# Mutating a nanobody against a DUF2237 domain-containing protein

Target sequence: MSPKNVLGTELKSCSCSPMTGWYRDGSCRTDISDQGMHTVCAVITEQFLSYSKAQGNDLSTPQIGFPGLKKGDHWCLCAPRWKEAFEDGMAPLIDLEATDESTLKLIDMDVLKKFSHNR

Starting nanobody, numbered sequentially along the chain: QVQLVESGGGLVQAGGSLRLSCAASGSSISDYFPGWYRQAPGKQRELVAVIYFGDLTIYADSVEGRSTISSDNAKNTVYLQLSSLKPEDTAVYYCNAYDPNLEPNPALADYWGQGTQVTVSS

This is the structural model for those sequences.
């Protein structure tokens, strides 16, 4: 079965520049091995990067296999990390068409719709 | 690195309960997303439960309503409470810890215990 997004349609690519996803194939698709649930296609902001670093998840520093993120990048974030940010008022906008349907296990659709980013 | 040791398995009659424990050492379990997996003979390993930030949980459908995952940071331990046990719950149960701060390098993010046997008799 083809992966579906939170809207119930075909899961779209999140980003290939930077190359994102649990499988580094541009998609926020997931499976049982992806315990972090890298399913939320987020549009990165400087505010979110600073917040995430303060929470112990530095997404701005390049490393082997990770380009370092900048404002405007699209990235498949851990759904639990996005929810943490939402509860702290720091969550970035989401590309719903590129956000895997499994995100709904942790985050209500009503919340996700309020953070929708237009493609 | 974190080391994980499971305990609390054993033989139990159907309808019974067990609490599995996963003691962490070398690092604080609060730095990880811990989970429980199980593998029955001749089957693939499957997810049982994951806990995020000590309070946000996901359960497999097969155990939802009959299991509770929790963590105790002071004891550096993760628990899986199993109730209303069925023979199909017979498996080796594995504790796992995923390091969510290794986002750049997920291939190195998983740590596993050696497992504890749960056997449910009818």
């Amino acid at each position: 079965m083809s992966p579906k997004n939170v809207l119930g349609t075909e899961l779209k690519s999140c980003s290939c520049s930077p190359m994102t996803g649990w499988y580094r194939d541009g998609s926020c698709r997931t499976d049982i091995s992806d315990q972090g649930m890298h399913t939320v296609c987020a549009v990165i902001t400087e505010q979110f990067l600073s917040y995430s670093k303060a929470q112990g998840n530095d997404l701005s520093t390049p490393q082997i296999g990770f380009p370092g993120l900048k404002k405007g990048d699209h990235w498949c974030l851990c759904a639990p990390r996005w929810k943490e940010a939402f509860e702290d008022g720091m969550a970035p906008l989401i590309d719903l068409e590129a956000t895997d349907e499994s995100t709904l296990k942790l985050i209500d659709m009503d919340v996700l719709k309020k953070f929708s980013h237009n493609r | 690195q974190v080391q994980l040791v499971e305990s609390g398995g054993g033989l139990v009659q159907a309808g019974g309960s067990l609490r599995l424990s996963c003691a962490a050492s070398g690092s604080s379990i609060s730095d990880y997303f811990p989970g429980w997996y199980r593998q029955a003979p001749g089957k693939q390993r499957e997810l049982v439960a994951v806990i995020y930030f000590g309070d946000l949980t996901i359960y497999a459908d097969s155990v939802e309503g009959r299991s509770t995952i929790s963590s105790d940071n002071a004891k550096n331990t993760v628990y899986l409470q199993l109730s209303s046990l069925k023979p199909e719950d017979t498996a080796v149960y594995y504790c796992n810890a995923y390091d969510p701060n290794l986002e750049p390098n997920p291939a190195l993010a998983d740590y596993w215990g050696q497992g504890t046997q749960v056997t449910v008799s009818s």

All structures and binding effects described here are computed, not measured.

## 1. Y98L

In the starting design, the first reference, CDR3 residue Y98 contacts target W22, Q35 and G36 and hydrogen-bonds to H38. Leucine is computed to be strongly unfavorable. It keeps only the Q35 contact, suggesting that the ring's interactions go uncompensated in this loop.

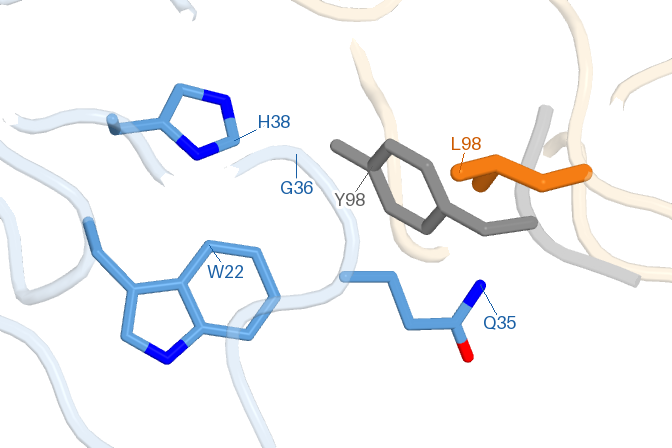
Y98L beside target W22, Q35 and H38, with the old side chain gray, the new one orange and target residues blue. Dashes in these pictures mark polar contacts in a single prediction; the discussion ignores those that don't recur across predictions.

## 2. L56Y

L56 in CDR2 lies against target K83 and L106. With tyrosine, predicted affinity is lower. A new hydrogen bond to target E87 apparently fails to repay the lost hydrophobic contact with L106.

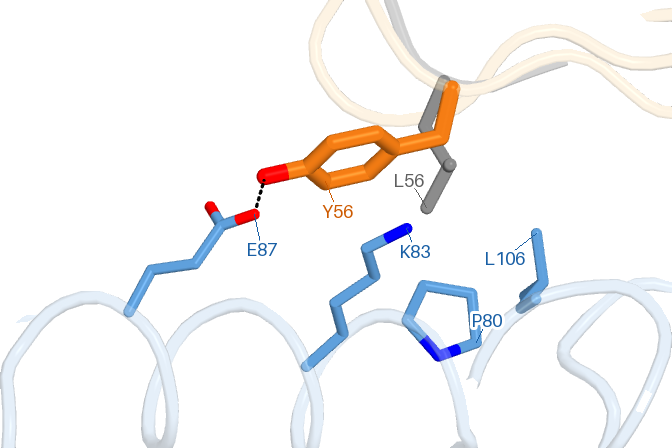
L56Y near target K83, E87 and L106.

## 3. P104G

CDR3 residue P104 touches target Q63 and F66. Computed binding goes up with glycine, and this variant becomes the reference. G104 makes little contact, but binder N101 gains interactions with target G56 and N57, perhaps because a more flexible loop settles closer.

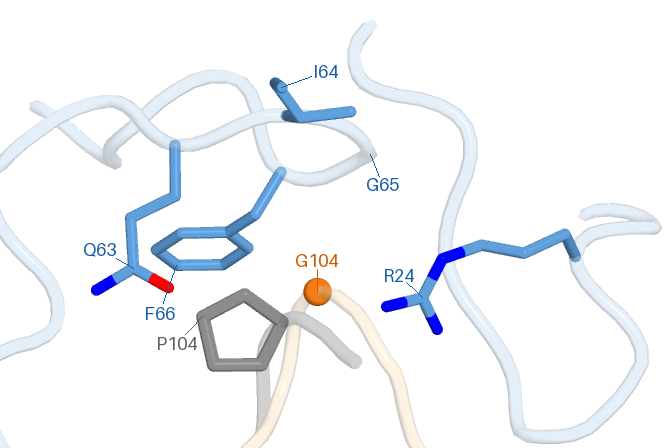
P104G beside target R24 and Q63 through F66.

## 4. I58L/N101T/G104L

I58 in CDR2 contacts target M37, K105 and L106. In CDR3, N101 hydrogen-bonds to target G56 and R81, while G104 only grazes the surface. Predicted affinity is essentially unchanged, and the reference stays. L104 gains contact with target G65 and F66, possibly offsetting the loss of target M37 at position 58 and of the hydrogen bonds at 101.

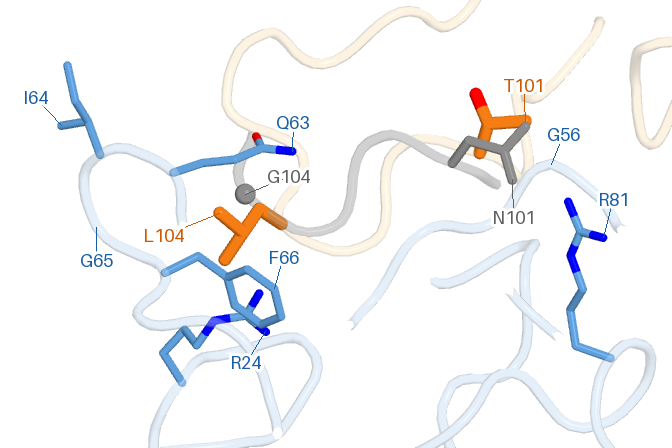
G104L and N101T near target G56, G65, F66 and R81.

## 5. F33W/G35R/G104A

In CDR1, F33 touches target G36 and P80 and bonds through its backbone to Q35. Binder G35 and G104 make scant contact. The combination is computed to be highly unfavorable. R35 engages target Q35 while binder Y37 and V50 lose it, which suggests crowding, although no mutation is tested alone here.

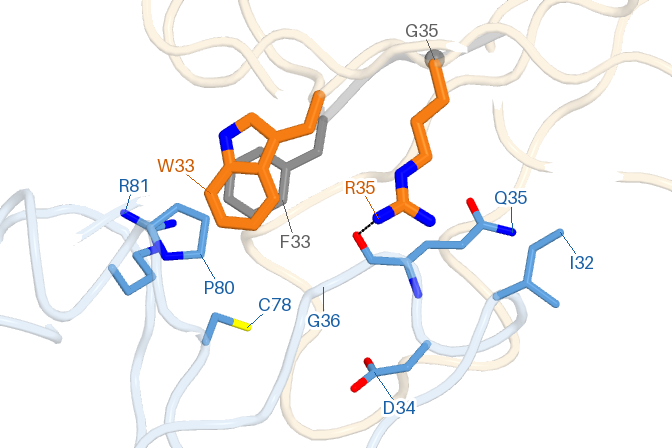
F33W and G35R around target Q35, C78, P80 and R81.

## 6. E103D

CDR3 residue E103 contacts target L59 and F66, and its backbone bonds to R24. Computed binding goes down with aspartate. D103 gains a hydrogen bond to target H38 but leaves L59 and F66, so the shorter side chain may fit this version of the loop less well.

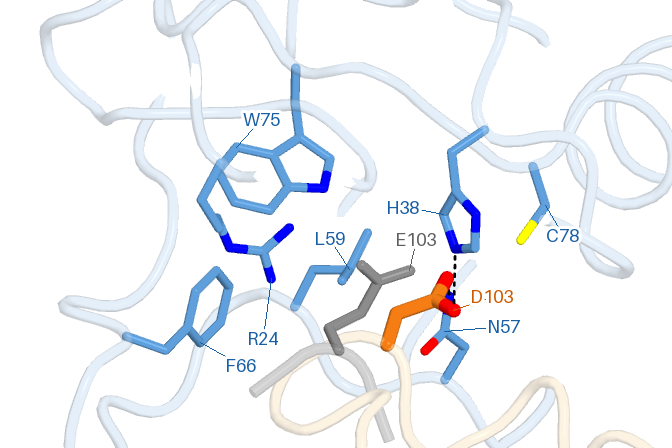
E103D among target R24, H38, L59 and F66.

## 7. L56E/N101S/E103D

Binder L56 touches target K83 and L106, binder N101 bonds to G56 and R81, and binder E103 rests against L59 and F66. Predicted affinity is much lower with all three mutated. E56 forms a salt bridge with target K83 and D103 reaches target N57 and C78, but S101 loses the asparagine's hydrogen bonds. That loss may contribute, though variant 4 absorbs a similar one.

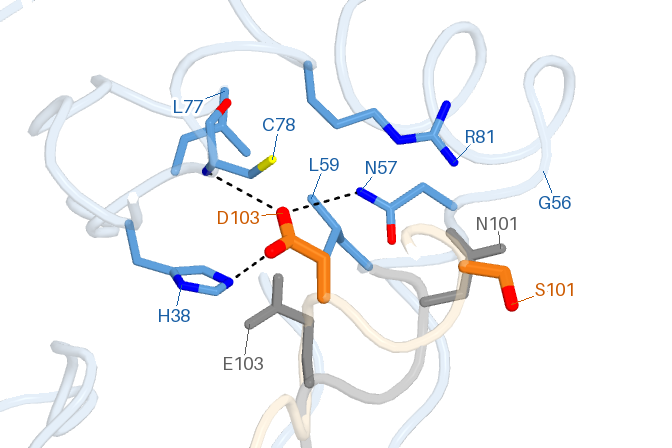
E103D and N101S near target G56, N57, C78 and R81.

## 8. F33H

Binder F33 sits against target G36 and P80, with a backbone bond to Q35. Histidine sends computed binding sharply down. It only brushes P80 and the backbone bond disappears, suggesting that a smaller, more polar ring seats CDR1 poorly.

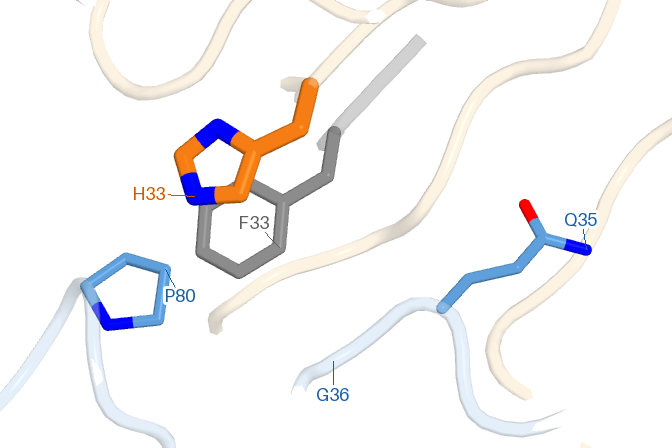
F33H beside target Q35, G36 and P80.

## 9. Y52G

Y52 in CDR2 hydrogen-bonds to the backbone of target Q35 and contacts M37, P80 and L106. Removing its side chain is computed to be very unfavorable. The nanobody can no longer be placed reliably on the target, consistent with this tyrosine being a central anchor.

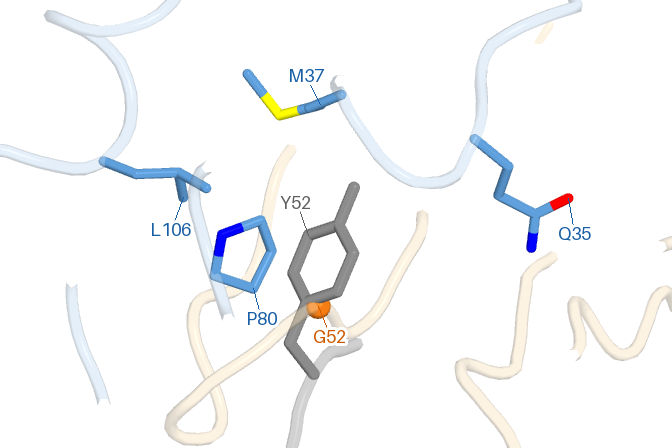
Y52G laid onto the reference pose, with target Q35, M37, P80 and L106.

## 10. I58Y/Y98V/E103D

Binder I58 contacts target M37, K105 and L106. In CDR3, Y98 meets target W22, Q35, G36 and H38, and E103 meets target R24, L59 and F66. Predicted affinity is higher, and all three mutations enter the reference.

Y58 keeps the same partners, while V98 retains only target Q35. D103 now hydrogen-bonds to target N57, W75 and the C78 backbone, and framework D61 gains a salt bridge with target K105. E103D alone is computed to be unfavorable, as is the earlier shortening of Y98, so context evidently matters. Valine may leave room for the loop to reposition the aspartate, but the contributions cannot be separated.

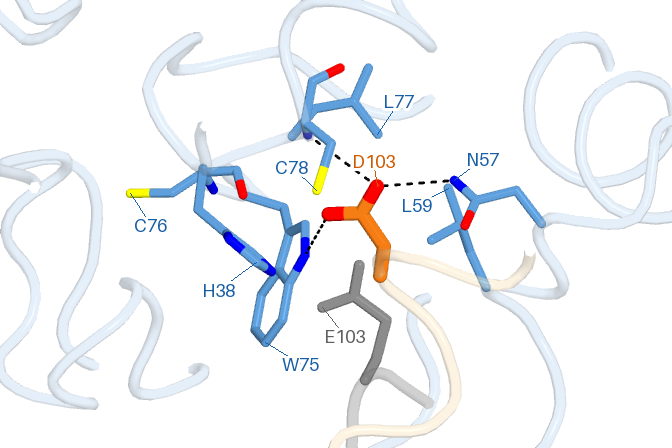
E103D among target N57, L59, W75, L77 and C78.

## 11. G35I

Binder G35 lies at the edge of contact with target Q35. Computed binding drops steeply with isoleucine. The new side chain touches the glutamine, but binder F33 and Y37 lose their hydrogen bonds to it. As with arginine, bulk here seems to disrupt the pocket holding Q35.

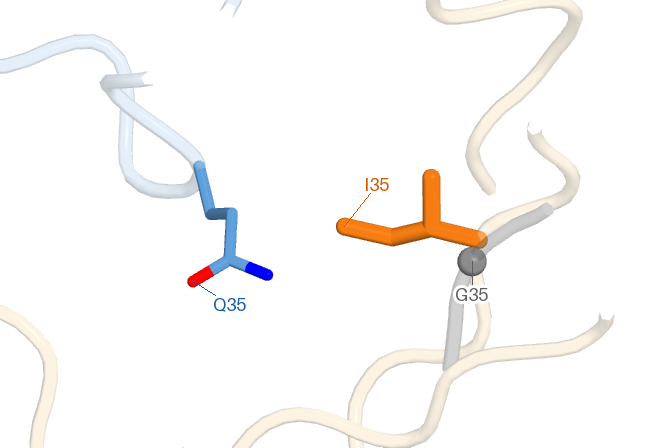
G35I beside target Q35.

## 12. L102M

CDR3 residue L102 touches target G36 and C78, and its backbone bonds to H38 and N57. Methionine is computed to be unfavorable. Only the H38 bond survives, and binder D103 loses its bond to target W75, so the longer side chain may displace the loop.

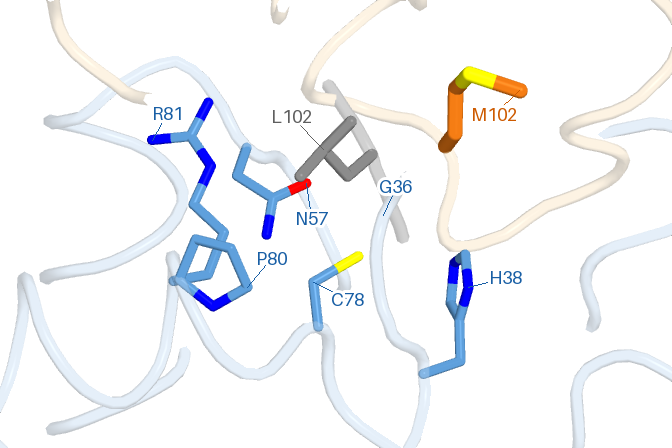
L102M near target G36, H38, N57 and C78.

## 13. F53Y

F53 in CDR2 lies along a target helix at P80, R81 and E84. Predicted affinity is far lower with tyrosine. Y53 bonds to the E84 backbone but leaves R81, and binder Y58 loses target M37. Accommodating the hydroxyl may shift CDR2.

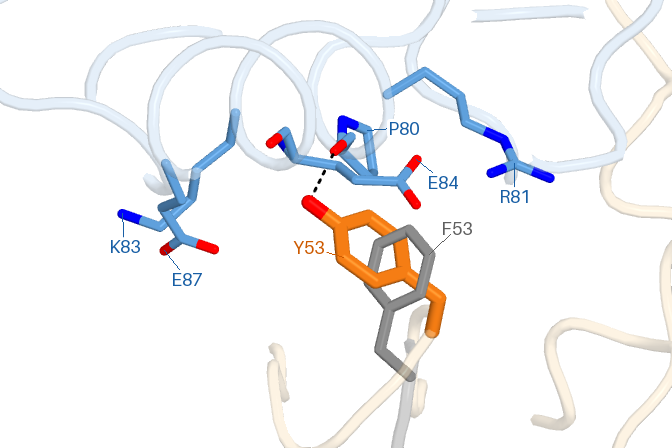
F53Y against target P80, R81 and E84.

## 14. Y58F

Binder Y58 contacts target M37, K105 and L106. Computed binding holds about level with phenylalanine, and the reference keeps tyrosine. The ring still meets M37 and K105, suggesting that the hydroxyl matters little.

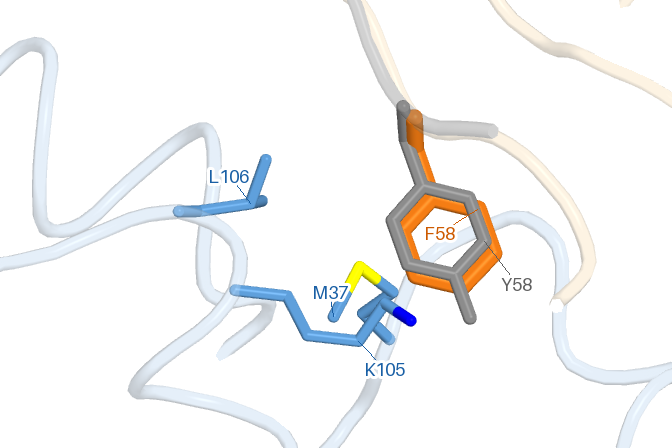
Y58F beside target M37, K105 and L106.

## 15. F33Y

In the current reference, binder F33 engages target Q35 through a backbone hydrogen bond. Tyrosine is computed to be strongly unfavorable. That bond persists, so local contacts do not explain the result, although CDR3 loses bonds to target N57 and D58.

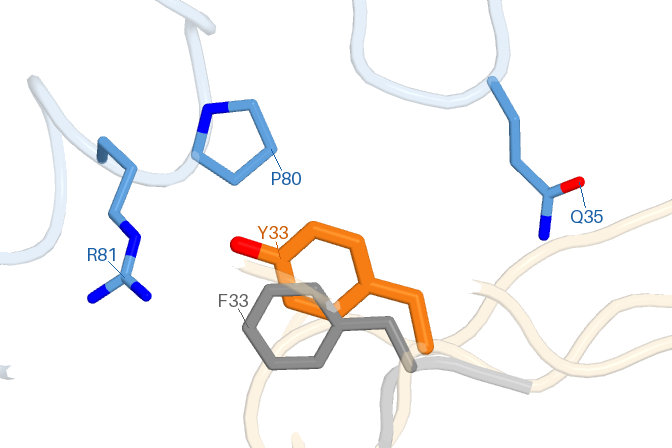
F33Y near target Q35, P80 and R81.

## 16. P100L

The backbone of CDR3 residue P100 hydrogen-bonds to target R81. Leucine lowers predicted affinity. The bond remains, but binder N101 trades target N57 and D58 for R81, and binder L102 leaves G36. Proline's rigidity may help position these neighbors.

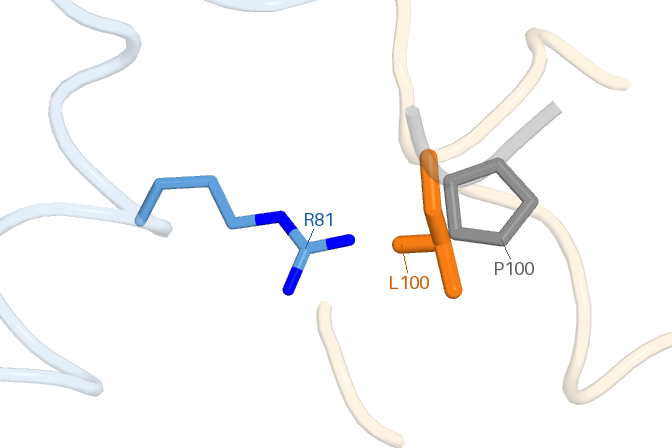
P100L beside target R81.

## 17. L102D

Binder L102 rests against target G36 and C78, with backbone bonds to H38 and N57. Computed binding goes up with aspartate, making this variant the reference. D102 hydrogen-bonds to target H38 and gives up the other contacts, while binder F33 gains target C78 and P80 and framework Y37 bonds to the backbone of target I32. Since methionine sheds similar contacts without benefit, a short polar group facing H38 may be the difference.

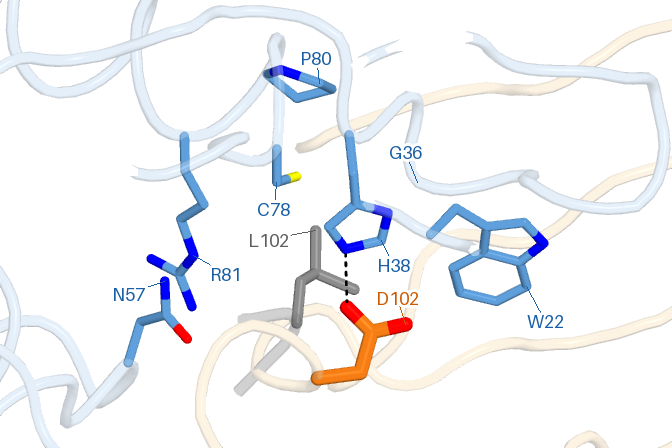
L102D among target G36, H38, N57 and C78.

## What the predictions favor

The best design carries I58Y/Y98V/L102D/E103D/P104G. Its interface is modelled with confidence, and its predicted affinity is far higher than that of the start.

Final sequence: QVQLVESGGGLVQAGGSLRLSCAASGSSISDYFPGWYRQAPGKQRELVAVIYFGDLTYYADSVEGRSTISSDNAKNTVYLQLSSLKPEDTAVYYCNAVDPNDDGNPALADYWGQGTQVTVSS

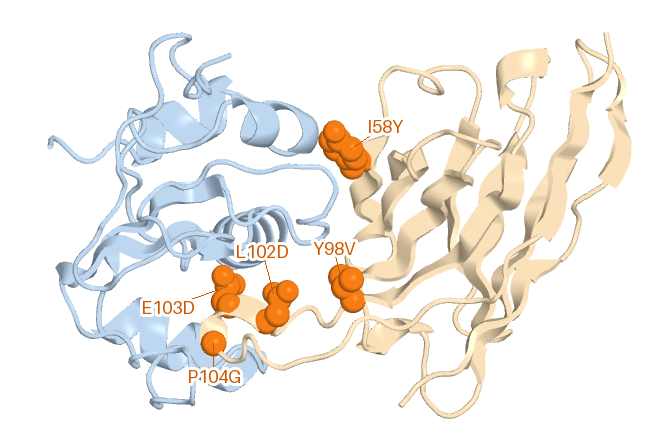
The final complex, with the target pale blue, the binder pale orange and side chains differing from the start as orange spheres.

The predictions favor enclosing target Q35 with hydrogen bonds from binder Y37, Y52, N96 and the F33 backbone, with glycine at binder position 35 leaving it room. The target surface around P80 and L106 suits aromatic and hydrophobic binder residues: phenylalanine at 33 and 53, tyrosine at 52, leucine at 56, and tyrosine or phenylalanine at 58. Framework D61 and E64 add salt bridges to target K105.

In CDR3, the predictions favor proline at 100, glycine at 104, and short acidic side chains at 102 and 103 facing target H38, N57 and C78. D103 is favored only in the company of V98 and Y58.

The changes to avoid are bulk at binder position 35, loss of the Y52 side chain, and more polar rings at 33 or 53. A new hydrogen bond or salt bridge does not by itself raise computed binding, so each mutation is best judged together with what its neighbors gain or lose.